# A nanobody against an archaeal Lrp/AsnC regulator

An isoleucine on a hydrophobic target loop stood out at this site, touched by both CDR1 and CDR2 of the starting nanobody. The target was an Lrp/AsnC family transcriptional regulator from a Candidatus Bathyarchaeota archaeon.

Target sequence: MFSMRIQETEKLNGDSSKNIILGINLLTAFVFIRVEMDAVSRVASQIMKIEGVEEAYEVTGDIDVIAKISARNMDDLTKIIFRIREIEGVQGTDTRIVLVSHLR

Starting nanobody: QVQLQESGGGSVQAGGSLTLSCAASGYTYGIKIMGWFRQAPGKENEGVAAIVRANGVTTYADSVKGRFTISRDNAKDTVYLRMNSLKPEDTAIYYCASSTISGSVDDSFDYWGQGTQVTVSS

Predicted structure:
Amino acid sequence: MFSMRIQETEKLNGDSSKNIILGINLLTAFVFIRVEMDAVSRVASQIMKIEGVEEAYEVTGDIDVIAKISARNMDDLTKIIFRIREIEGVQGTDTRIVLVSHLR
Amino acid sequence: QVQLQESGGGSVQAGGSLTLSCAASGYTYGIKIMGWFRQAPGKENEGVAAIVRANGVTTYADSVKGRFTISRDNAKDTVYLRMNSLKPEDTAIYYCASSTISGSVDDSFDYWGQGTQVTVSS
Repeated sequence: MFSMRIQETEKLNGDSSKNIILGINLLTAFVFIRVEMDAVSRVASQIMKIEGVEEAYEVTGDIDVIAKISARNMDDLTKIIFRIREIEGVQGTDTRIVLVSHLR
Repeated sequence: QVQLQESGGGSVQAGGSLTLSCAASGYTYGIKIMGWFRQAPGKENEGVAAIVRANGVTTYADSVKGRFTISRDNAKDTVYLRMNSLKPEDTAIYYCASSTISGSVDDSFDYWGQGTQVTVSS
């Protein structure tokens, strides 16, 4: 909604948009996780404890949990995925790396 | 909505240290990035530092690298700015800000605190 541009922030003197306000470049991915029966809530809870996991959702269908993850590079993204796979009860993962975000 | 409350400002001598805190309240699940900005009298607003909530990735303005450290405590929805080796040119009102957009798109900050004064004397 609001830009980080100075002219869009309240009470900031000058209002010119000369400042570069913190370019943070992250890779974002969604991990689709299959979990053994009766372990879904425990696994989702454990996924949320992993650094780099933003959100985790228990969902309907043949996938049990969807996690949104982020990292500064592919090496770190891969480490998050492997930590998810190491959780007892995780039967498989399928990862979709975000190419472009369309946000409202 | 999100409310941000800064604290920790004050006056110090050059070379001194201060730590600023910013506590977020309200609907904090949507916060992706928290950061600090500052504005000195007669100067343009400057981004100082930011940290990504989920993974701890940080960025700093060149003018503060090596002297300032941003950190987070997600359990308290709080970020800190530890400011060491302070200089008179660090004198400014420091604002906490938060963004609901991760760094995969725009650098935009949606919510702002009221600011806290930091004064560094020679």

All structures and effects on binding were computed judgments of a modelled interface, not measurements. Numbering runs sequentially along each chain rather than by an antibody scheme. Each trial edited the best nanobody so far, called the parent.

Initially that isoleucine, target Ile24, met binder Ile33, Val52 and Thr59, while target Leu22 met binder Ala50, Thr59 and Phe109. Nearby, CDR2 hydrogen-bonded to target Gly52 and Ser70, beside an acidic patch formed by target Glu51, Glu54 and Glu55.

## The acidic patch and hydrophobic loop

Trial 1, Lys32→His + Ala54→Lys, was predicted to bind worse. Binder Lys32 had formed salt bridges with target Glu54 and Glu55, and Ala54 had shared a backbone hydrogen bond with target Gly52. Mostly neutral histidine may have weakened the charge pairing, or lysine crowded a close fit, but the variant had no reliable pose to inspect.

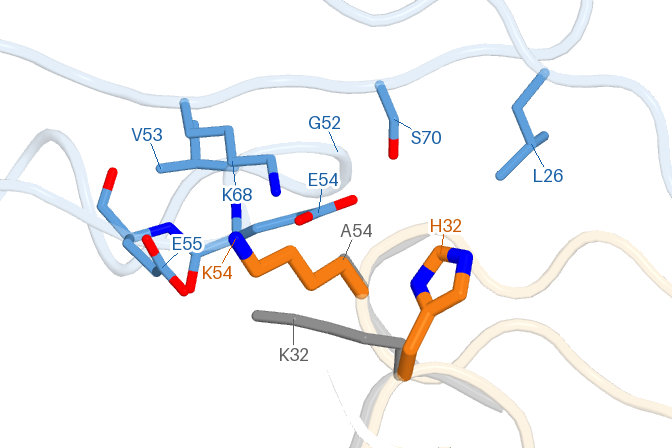
Lys32→His + Ala54→Lys overlaid on the parent's pose, with old side chains gray, new ones orange, and target residues, including Gly52, Glu54 and Glu55, blue. Only one of the repeated predictions is pictured each time, with dashes for its possible hydrogen bonds; the text counts only contacts that most of the models share.

In trial 2, Gly103→Asn + Asp107→Ile left predicted binding about the same, and the parent stayed. Binder position 103 traded faint contact with target Ile24 and Leu26 for a brush with target Leu103. Position 107 left target Met4 and merely grazed the hydrophobic loop.

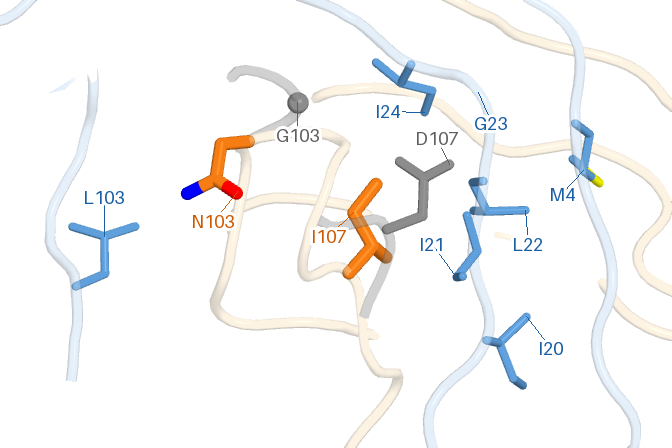
Gly103→Asn + Asp107→Ile with target Met4, Ile20, Ile21, Ile24 and Leu103.

Trial 3 made Ala50→Ile + Gly103→Arg and was predicted to bind worse. Binder Ala50 had rested against target Leu22, with Gly103 near target Ile24 and Leu26. The variant could not be placed reliably; either larger side chain may have crowded the loop.

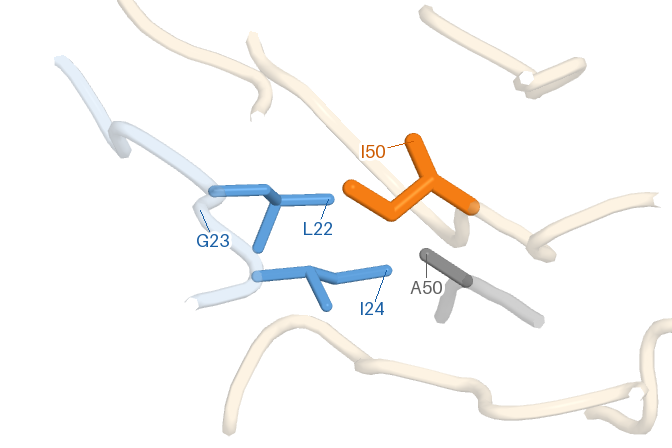
Ala50→Ile beside target Leu22, Gly23 and Ile24.

With Lys32→Arg + Ser102→Leu, trial 4 was predicted to bind worse. Its pose was uncertain. Arginine kept the charge but perhaps not the geometry of lysine's salt bridges, while leucine replaced a polar side chain lying close to target Glu54.

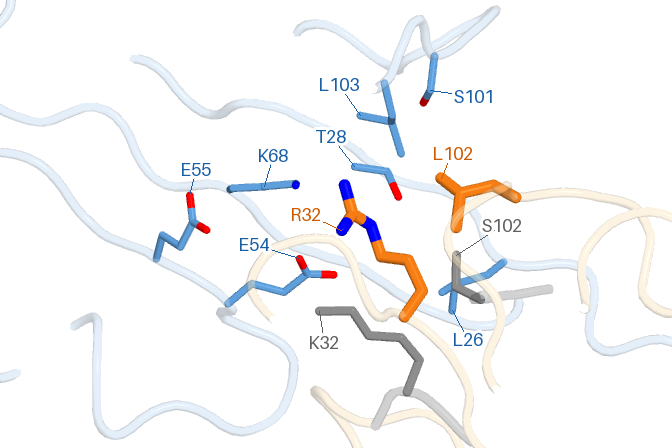
Lys32→Arg + Ser102→Leu near target Glu54, Glu55 and Lys68.

## Along CDR3

Trial 5, Ile101→Ala + Ser102→Thr, was predicted to bind worse. Binder Ile101 had leaned on target Leu103, which alanine might not reach, and threonine added a branch near target Glu54. No dependable pose emerged to test either explanation.

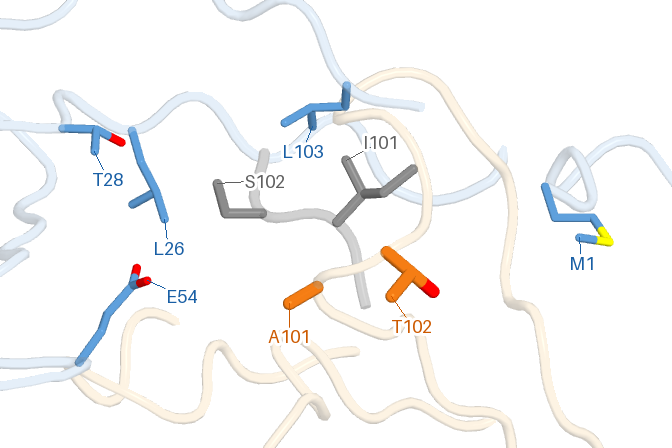
Ile101→Ala + Ser102→Thr overlaid on the parent's pose, near target Glu54 and Leu103.

For trial 6, Val105→Met + Ser108→Phe, the prediction was worse binding. Binder Val105 had lacked a steady partner, and Ser108 had only skimmed target Met4. With the new pose unresolved, the contacts did not explain the result.

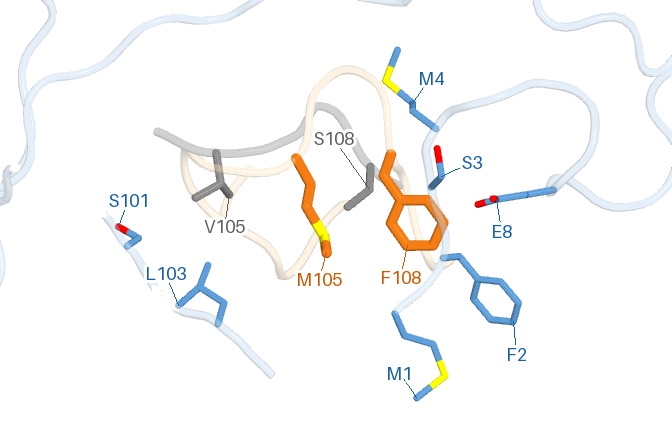
Val105→Met + Ser108→Phe overlaid on the parent's pose, near target Phe2 and Met4.

Trial 7 introduced Phe109→Arg + Asp110→Val and was predicted to bind worse. Binder Phe109 had lain against target Leu22, whereas Asp110 had no regular contact. A charge beside leucine was plausibly unfavorable, though the variant's placement was doubtful.

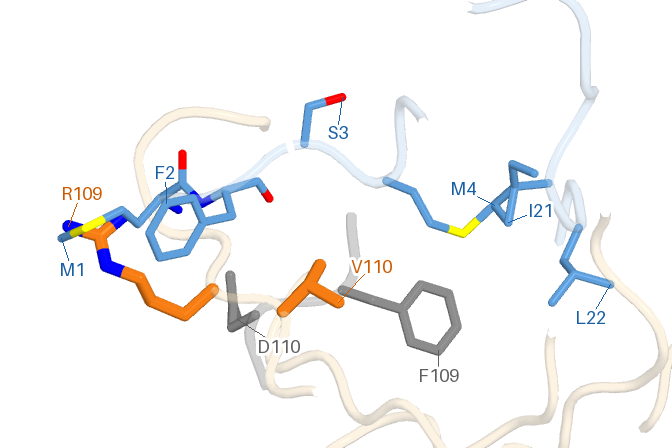
Phe109→Arg + Asp110→Val overlaid on the parent's pose, near target Met4, Ile21 and Leu22.

Trial 8, Gly103→Asn + Val105→Gln, was predicted to bind better and became the parent. Binder Asn103 settled against target Asn25 and hydrogen-bonded to the backbone of target Leu26, using a side-chain amide that glycine lacks. Gln105, like the valine before it, had no steady contact. The pose shifted: binder Asp106 met target Ile6, binder Trp112 met target Phe2, and binder Phe109 left target Leu22. The new hydrogen bond probably helped, but the same asparagine had not formed it in trial 2, so its value apparently depended on the accompanying edit.

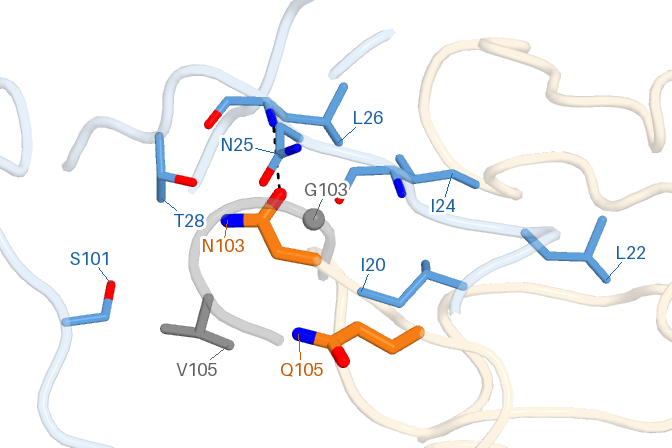
Gly103→Asn + Val105→Gln with target Ile24, Asn25 and Leu26.

## The target backbone beneath CDR2 and CDR3

In trial 9, Ala54→Gly + Asn103→Gly was predicted to bind far worse. Reverting position 103 removed the side chain bonded to target Leu26. Glycine at 54 could in principle keep the backbone bond to target Gly52, but offered no methyl group to rest on target Glu54. Both loops may also have loosened, and no reliable pose remained.

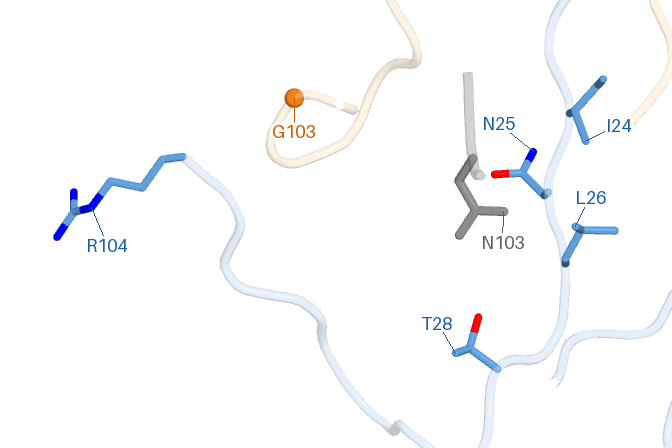
Asn103→Gly overlaid on the parent's pose, beside target Asn25 and Leu26.

Trial 10, Gly56→Met + Asp107→Val, was predicted to bind far worse. Binder Gly56 had only brushed target Glu51, as Asp107 had target Met4 and Ile6. These slight contacts and an uncertain new pose explained little, although CDR2 may have needed glycine's backbone freedom.

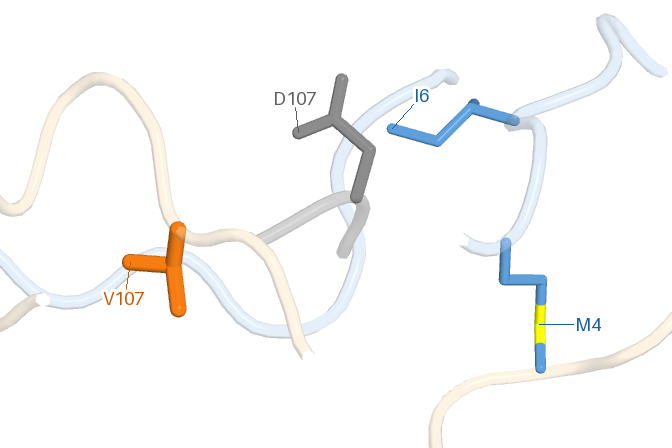
Asp107→Val overlaid on the parent's pose, near target Met4 and Ile6.

With Ser104→Thr + Asp110→Gly, trial 11 was predicted to bind about as well as the parent and was not kept. Threonine preserved serine's hydrogen bond to target Ile24, understandably, since it joined the two backbones. Neither residue at binder position 110 made steady contact.

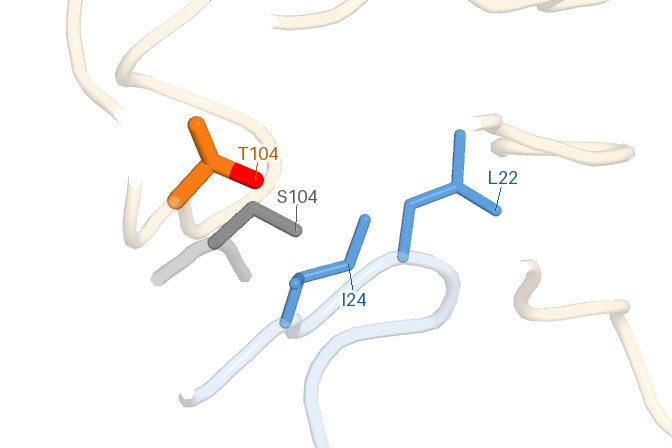
Ser104→Thr beside target Leu22 and Ile24.

## The polar contacts of CDR1 and CDR2

Trial 12 made Lys32→Gln + Thr58→Ser and was predicted to bind worse. Neutral Gln32 lay against target Glu54, but the salt bridge to target Glu55 was gone. Ser58, like threonine, only grazed target Arg72. The pose shifted, separating binder Asp106 from target Ile6. The lost charge pair seemed the likelier cause, though it was not tested alone.

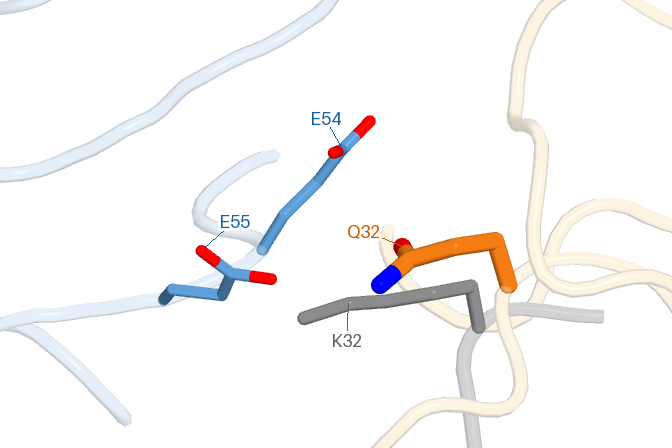
Lys32→Gln beside target Glu54 and Glu55.

For trial 13, Lys32→His + Asn55→Thr, the prediction was far worse binding. Besides the Lys32 salt bridge, the edits put at risk the hydrogen bonds from binder Asn55 to the backbone and side chain of target Ser70. Threonine was perhaps too short to make them, but the complex could not be modelled confidently.

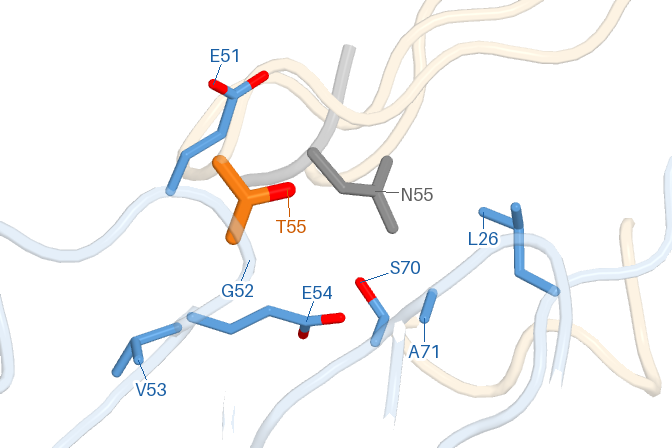
Asn55→Thr near target Gly52, Ser70 and Ala71.

Trial 14, Asn55→His + Ser104→Ala, was predicted to bind worse. No trustworthy pose resulted. Alanine could in principle retain the backbone bond to target Ile24, so suspicion fell more on histidine, whose ring might not reproduce asparagine's fit to target Ser70.

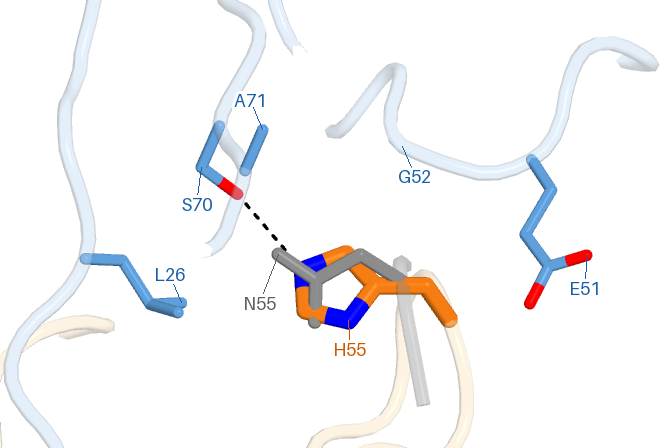
Asn55→His near target Leu26, Glu51 and Ser70.

## Around target Ile24

In trial 15, Asn103→Val + Phe109→Ser was predicted to bind far worse. Valine's side chain cannot hydrogen-bond to the backbone of target Leu26, a plausible cost. Binder Phe109 had only skimmed target Phe2 in this parent, but might have supported CDR3 itself. The variant's contacts were unresolved.

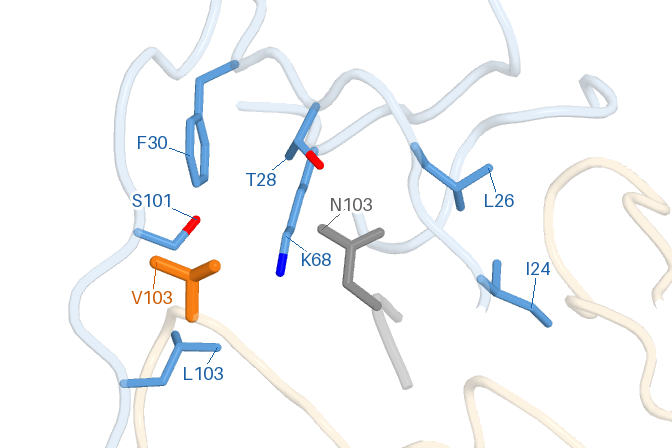
Asn103→Val overlaid on the parent's pose, near target Ile24, Leu26 and Thr28.

Trial 16, Ile33→Ala + Ser104→Thr, was predicted to bind far better and was kept. Ala33 gave up isoleucine's contact with target Ile24, while Thr104 retained the backbone bond to that residue and added a hydrogen bond to the backbone of target Leu22. Binder Phe109 regained target Leu22, and binder Asp110 formed a salt bridge with target Arg5. Binder Asn103 and Asp106 lost their packing against target Asn25 and Ile6, respectively.

The smaller alanine may have made room for CDR3 to settle along the loop. Thr104 had brought no gain in trial 11, but that variant also lacked Asp110, so neither edit could take sole credit.

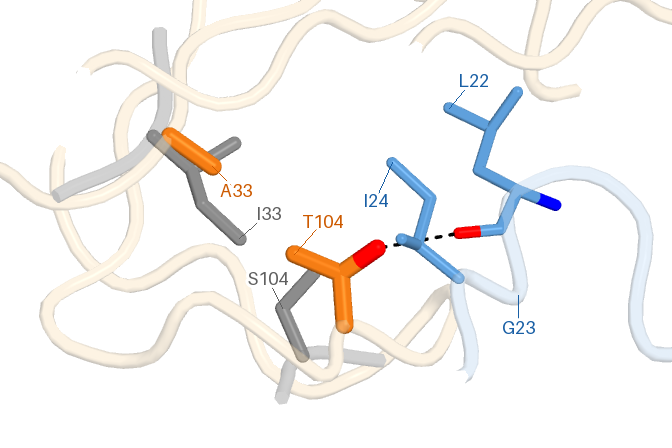
Ile33→Ala + Ser104→Thr with target Leu22, Gly23 and Ile24.

## The interface as a whole

The best design came from trial 16 and carried Ile33→Ala + Gly103→Asn + Ser104→Thr + Val105→Gln. It was predicted to bind far better than the start, with moderate confidence in its modelled interface.

Final nanobody: QVQLQESGGGSVQAGGSLTLSCAASGYTYGIKAMGWFRQAPGKENEGVAAIVRANGVTTYADSVKGRFTISRDNAKDTVYLRMNSLKPEDTAIYYCASSTISNTQDDSFDYWGQGTQVTVSS

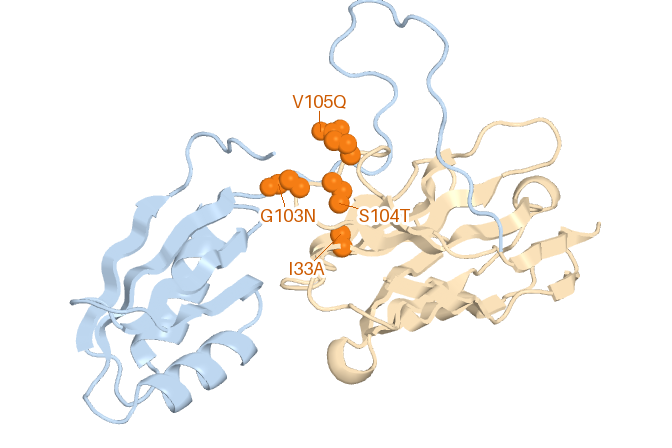
The final complex, with the target pale blue, the binder pale orange and side chains that differ from the start as orange spheres.

The predictions favor a binder that covers the hydrophobic side chains of target Leu22, Ile24 and Leu26 while hydrogen-bonding to their backbone. Binder Phe37, Ala50, Val52, Val57, Thr59 and Phe109 supplied the largely nonpolar cover. Compact polar residues, binder Asn103, Thr104 and Asp106, supplied the bonds, alongside a small residue at position 33.

Around this core, they favor binder Ala54 against target Gly52, the Asn55 amide against target Ser70, and complementary charges: binder Lys32, Arg72 and Asp110 opposite target Glu55, Glu51 and Arg5, respectively. They disfavor variants that replace binder Lys32, Ala54, Asn55 or Phe109, remove the amide at 103, or add bulk at 50, 56, 102 or 108. Because every trial paired its edits, each of these warnings is an inference about the individual position.